# Substitutions in a helical minibinder against Gp38

The binder covered a mostly helical surface of Gp38, where leucine, methionine, alanine and aromatic side chains lay among charged residues and a few loop positions. It was 78 residues long and met this surface with its first two helices and the loop between them. All structures and changes in binding described here were predicted by computation, and none was observed in an experiment.

Target sequence: MSEIKNGGPAFPGEKDVLHIDSLGYERGTKRVAVSGMTLRDYFAAKAMQGLCANNGYNQHSPATLANEAYGMADAMLKAREA

Starting binder sequence: MSKLEKLEREGEKLAEAIVAFGKELRRKGFSVDMVINAALPAMQAWLEVYREENGASRADIDREFAKQSRKITKAIRS

The predicted pose of the binder on its target:
Amino acid sequence: MSEIKNGGPAFPGEKDVLHIDSLGYERGTKRVAVSGMTLRDYFAAKAMQGLCANNGYNQHSPATLANEAYGMADAMLKAREA
Amino acid sequence: MSKLEKLEREGEKLAEAIVAFGKELRRKGFSVDMVINAALPAMQAWLEVYREENGASRADIDREFAKQSRKITKAIRS
């Protein structure tokens, strides 16, 4: 079962995971390089950069830009599904 | 379907989604430059994630990006 609401981690070095129990776990990998960033956040950040750099003098509020950046990210995530 | 054909189909779906959303932004008063400069970096990131997940070649990804970028830019400017 895959969970993709936010697209999952943006940097796939995602190893999962988990049995990190004593030492010797993965070799220091981790993925966790899997940062806290999701694909949704990553795509939105890229879109937001362009919106902000080209917003003229306060043409749109920061909240409006952020909402639209995430709207673009959501459209792009839907394209991955179908 | 070959891996290249899949990439091309996914690139078309991505570009169509971006164009549809970008045209809504245009209706909300976002300039052409705002829409294009938001869309192209986001599309580049999307295709790089696709490459990492699917093993597509860098050359194929770059070609797909260039093709879809031209389509998006033309659609938003029209």

Each trial made one or more substitutions in the working design, meaning the best binder so far, and was compared with it.

## The middle of helix 2 and its surroundings

Trial 1 was K13->T + A45->D. In binder helix 1, K13 had rested on the target's A82 and hydrogen-bonded to its backbone, while A45 in helix 2 had lain against the target's Y42 and F43. Predicted binding was greatly reduced, and the starting design was retained. The variant could not be placed reliably on the target. Pressing a carboxylate against aromatic rings was a plausible cause, though the effect of losing K13 could not be separated from it.

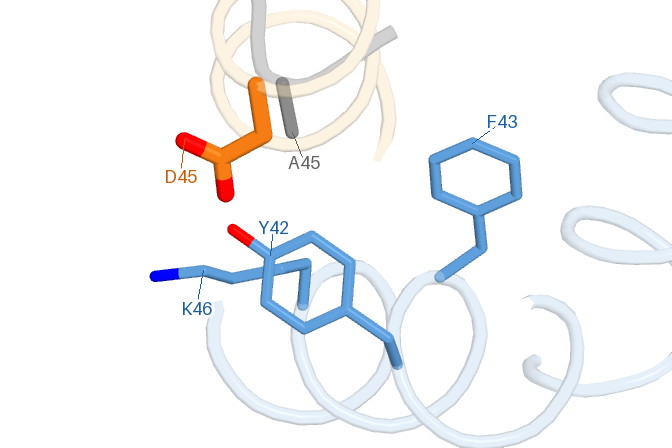
A45->D beside the target's Y42, F43 and K46, with the old side chain in gray, the new one in orange and target residues in blue. Each close-up shows one of several predicted models, with close polar atoms joined by dashes; the text follows the consensus of the predictions, so the two can differ.

Trial 2 combined A38->M + W46->Y, both in helix 2. A38 had touched the target's A47, L51 and M72. W46 had packed against the target's F43, M76 and R80, with a hydrogen bond to the M76 backbone. Predicted affinity was higher, and the pair entered the working design. M38 kept the alanine's partners and reached E68, while Y46 kept the tryptophan's packing without its hydrogen bond. Binder I18 gained contact with M72, and binder A17, M34 and N37 each lost some packing. The flexible methionine may have filled the nonpolar site more fully, but neither substitution could be credited alone.

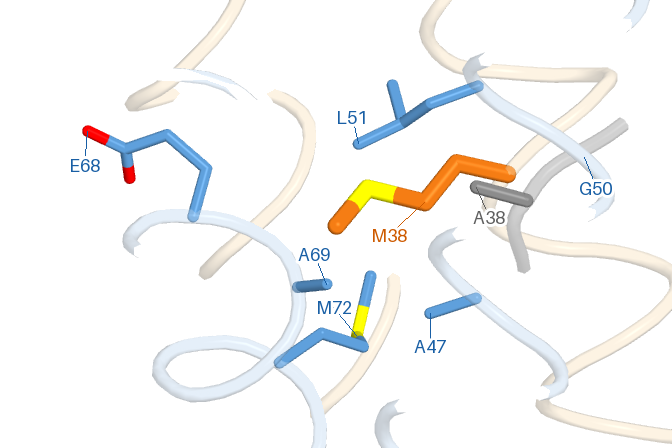
A38->M among the target's A47, L51, E68 and M72.

Trial 3 made P41->T in helix 2, where the proline had only grazed the target's K46 and G50. The calculation favored it, and T41 joined M38 and Y46 in the working design. The threonine packed on K46, Q49 and G50. Binder K13 and L14 settled against the target's A79, although Y46 lost contact with M76. Proline lacks the backbone NH that a regular helix needs, so its removal may have helped the helix sit closer, alongside any benefit from the new side chain.

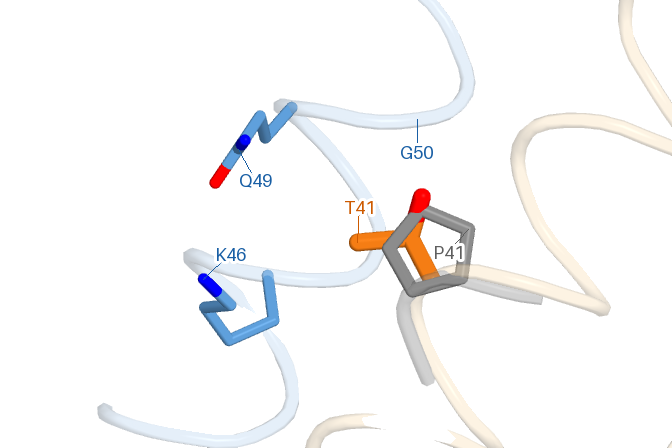
P41->T next to the target's K46, Q49 and G50.

Trial 4 tested A39->S in helix 2, at an alanine that by then had no lasting contact with the target. Predicted binding was essentially unchanged, and the substitution was not kept. The serine brushed the target's M72, and binder L14 lost its packing on A79. A small hydroxyl apparently fitted here without adding anything useful.

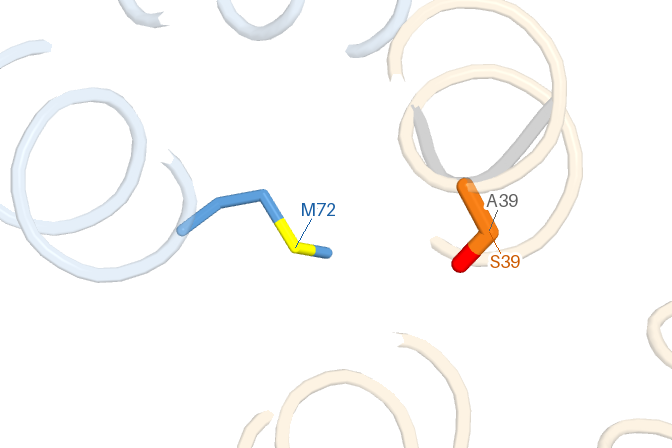
A39->S near the target's M72.

In trial 5, L40->V shortened a helix 2 side chain that did not consistently touch Gp38. It was predicted to be neutral, so L40 stayed. The valine also remained clear of the target, which probably explained the lack of effect.

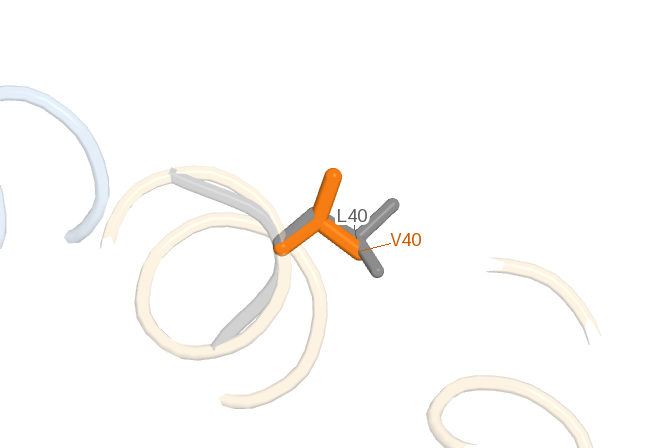
L40->V, with no target residue close enough to be drawn.

## Along helices 1 and 2

Trial 6 paired D33->N + A39->S in helix 2. Neither original residue had a persistent partner on the target. The variant ranked about level with the working design and was set aside. N33 grazed the target's N54, S39 grazed M72, and binder L14 again left A79. Such glancing contacts were presumably too slight to matter.

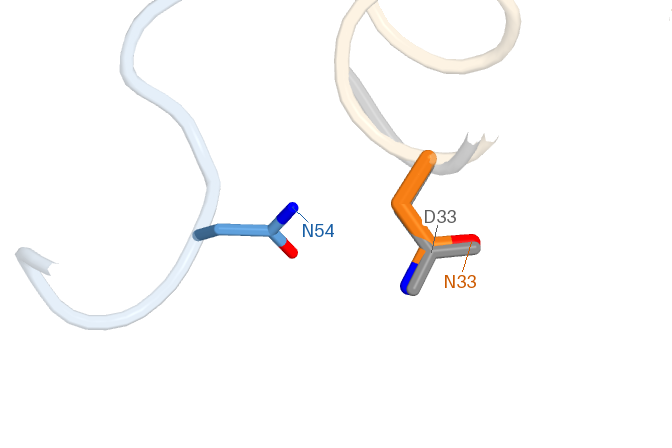
D33->N near the target's N54.

Trial 7 was E12->D, at a helix 1 glutamate with no regular target contact. Predicted affinity stayed about the same, and E12 was retained. The aspartate carried the same charge on a shorter side chain and likewise stayed off the target.

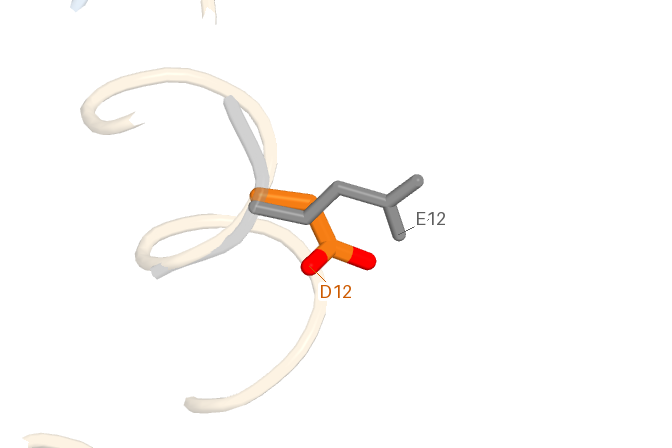
E12->D, with no target residue near enough to be shown.

Trial 8 introduced M38->N, replacing the methionine that lay against the target's A47, L51 and M72. This was predicted to be deleterious, and M38 stayed. The asparagine held only L51. Binder Y46 regained M76, but K13 and L14 lost the target's A79, and F21 lost A75. A polar amide was probably a poor match for this nonpolar site, where it would give up water without finding a hydrogen-bond partner.

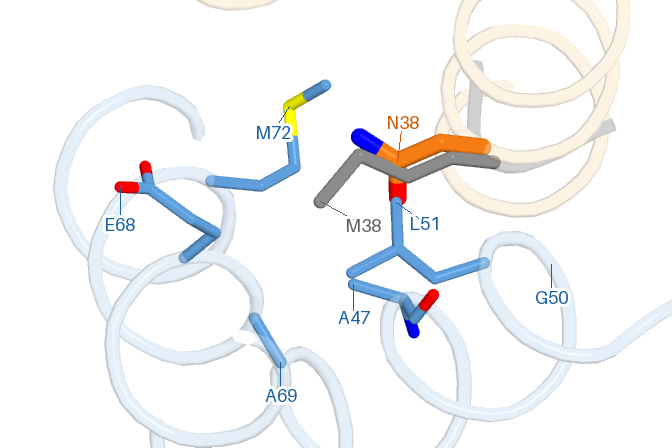
M38->N among the target's A47, L51 and M72.

Trial 9 changed helix 1 with A17->S + I18->R. A17 had been in faint contact with the target's A75 and A79, and I18 had packed on its M72. The calculation strongly disfavored the pair, which was dropped. No dependable bound arrangement emerged. A long, charged arginine facing the target's methionines was the likelier problem, but the serine also added polarity, and neither was tried alone.

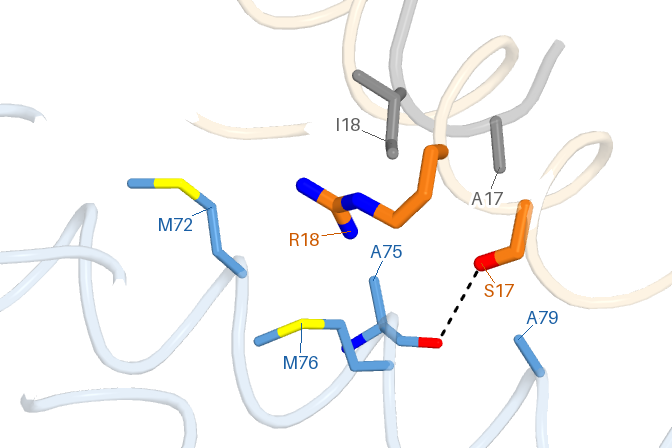
A17->S + I18->R facing the target's M72, A75, M76 and A79.

Trial 10 made L25->A in helix 1, where the leucine had leaned on the target's E68. Predicted binding hardly moved, and the working design kept L25. The alanine only skimmed E68. Binder F30 gained T64 and lost L51, M38 reached E68, T41 hydrogen-bonded to the K46 backbone, and K13 and L14 left A79. These shifts may have balanced out, or the leucine's contact may have been worth little.

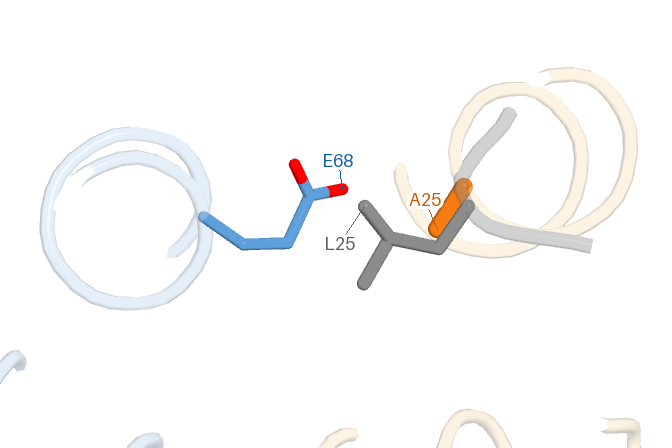
L25->A beside the target's E68.

## The aromatic patch and the surface around the target's L51

Trial 11 was A45->K. The binder's alanine had sat against the target's Y42, F43 and K46. Predicted affinity was far lower, and A45 was retained. The calculation found no trustworthy placement for the variant. Lysine probably crowded the aromatic rings and brought a positive charge close to K46. Together with trial 1, this suggested that the site wanted a small, uncharged residue, although only the lysine was tested in isolation.

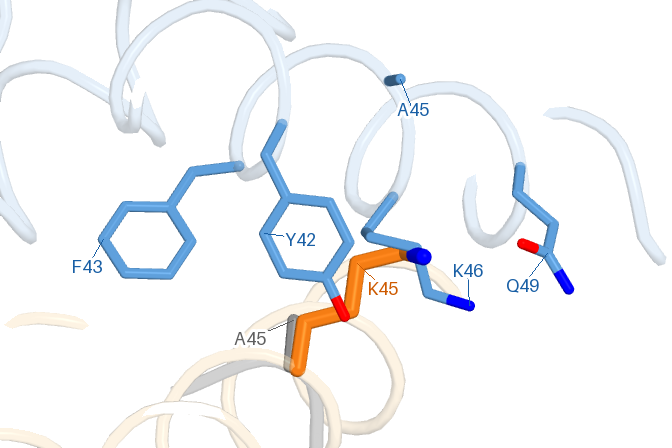
A45->K laid onto the earlier design's pose, near the target's Y42, F43 and K46.

Trial 12 lengthened a helix 2 amide with N37->Q. The asparagine had packed on the target's G50. The variant ranked about the same and was not adopted. Glutamine touched both G50 and A53, while binder M34 lost L51, so the gain may have been offset by the loss.

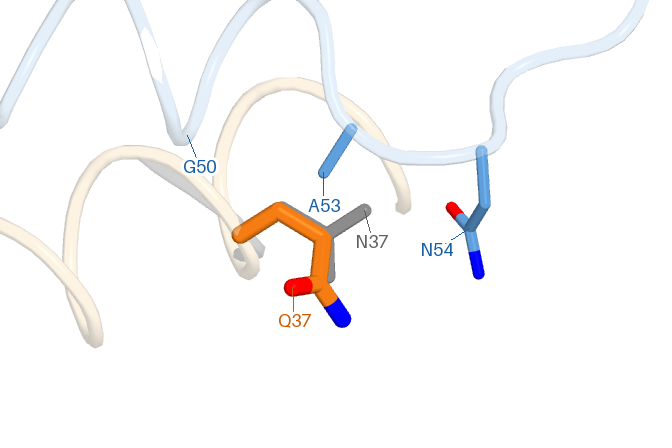
N37->Q near the target's G50, A53 and N54.

Trial 13 combined D33->N + R63->A, in helices 2 and 3, where neither residue had been in sustained contact with Gp38. The pair was predicted to be neutral and was left out. N33 brushed the target's N54, A63 stayed away, and binder N37 formed a hydrogen bond to N54. That bond may have been too exposed to water to add much.

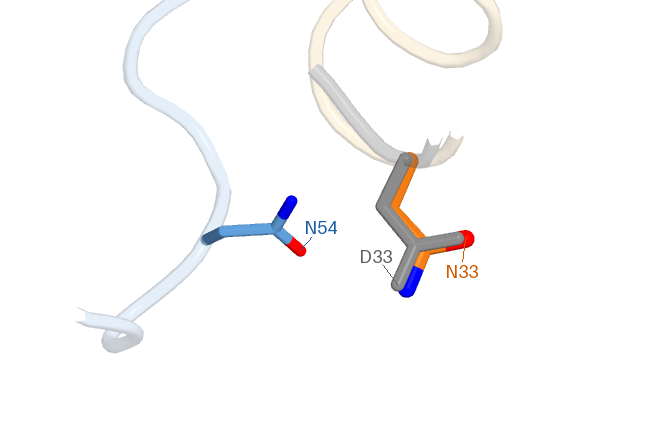
D33->N beside the target's N54.

Trial 14 made F21->N + K28->T in helix 1. F21 had spread over the target's E68, G71, M72 and A75, and K28 had formed a salt bridge with E68. Predicted binding was reduced, so both original residues stayed. N21 touched only M72, and T28 had no stable partner. Binder Y46 regained M76, while K13 and L14 lost A79. Removing the broad aromatic contact, the charge pair or both could have accounted for the decline.

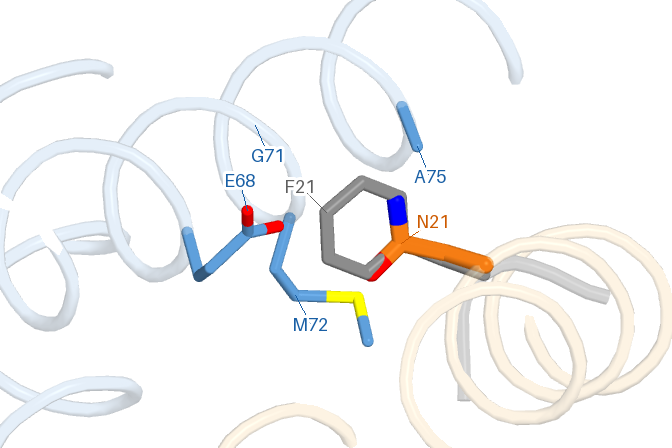
F21->N opposite the target's E68, G71, M72 and A75.

Trial 15 was M38->A + T41->E. M38 had contacted the target's A47, L51 and M72, and T41 its K46, Q49 and G50. Predicted affinity was about unchanged, and the working design stood. A38 kept L51 and M72. E41 kept the threonine's packing and added a salt bridge to K46 and a hydrogen bond to Q49. Binder I18 lost M72, and K13 and L14 lost A79. The new polar bonds may have compensated for thinner packing, or alanine may simply have been adequate at position 38.

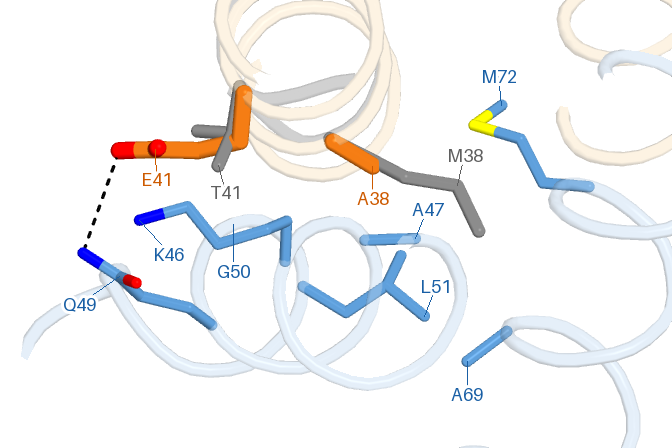
M38->A + T41->E with the target's K46, A47, Q49, G50, L51 and M72.

Trial 16 introduced M34->Y + N37->R early in helix 2. M34 had packed on the target's L51, N58 and H60, and N37 on its G50. The variant ranked far lower and was discarded. Y34 lay against N54 and N58 and hydrogen-bonded to the Y57 backbone, having left L51 and H60. R37 touched G50 and A53 and bonded to the A53 backbone. The bulkier pair may have fitted poorly despite these bonds, but the contacts did not fully explain so large a drop.

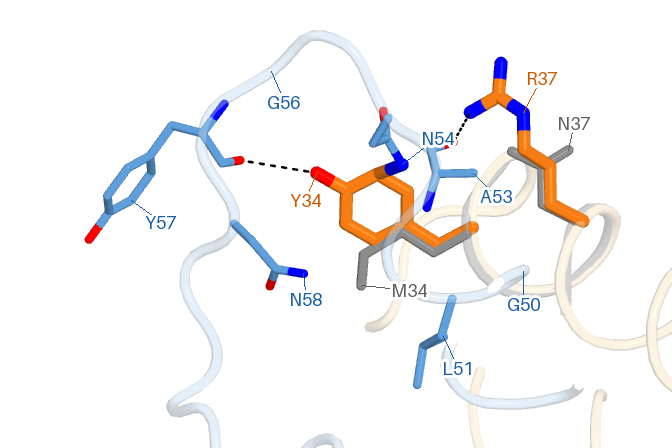
M34->Y + N37->R near the target's G50, L51, A53, N54, Y57 and N58.

## The whole interface

The best design overall came from trial 3 and carried A38->M + P41->T + W46->Y. Its predicted binding was greatly improved over the start, and its interface was modelled with confidence.

Final binder sequence: MSKLEKLEREGEKLAEAIVAFGKELRRKGFSVDMVINMALTAMQAYLEVYREENGASRADIDREFAKQSRKITKAIRS

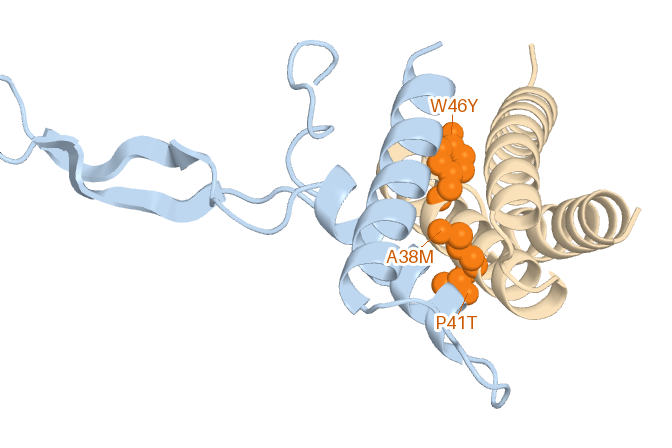
The final complex, with the target in pale blue, the binder in pale orange and the side chains that differ from the start as orange spheres.

The predictions favored nonpolar cover for the target's A47, L51, M72 and M76, supplied by binder L14, I18, F21, F30, M34, M38 and A42. At position 38, methionine ranked above asparagine, and alanine held level when paired with E41. Position 41 was better served by threonine than proline. Against the target's Y42 and F43, the calculation favored a small alanine at 45, with V49 packed alongside. At the edges, Y46 lay on the target's R80, and binder K28 and E53 formed salt bridges with E68 and R80, though their separate value was not tested.

The predictions argued against charge or bulk at 45 and a polar amide at 38. They also disfavored the pairs that put polar or charged residues at 17 and 18, removed F21 with K28, or enlarged 34 with 37. The substitutions tried at 12, 25, 33, 39, 40 and 63, and glutamine at 37, made little predicted difference.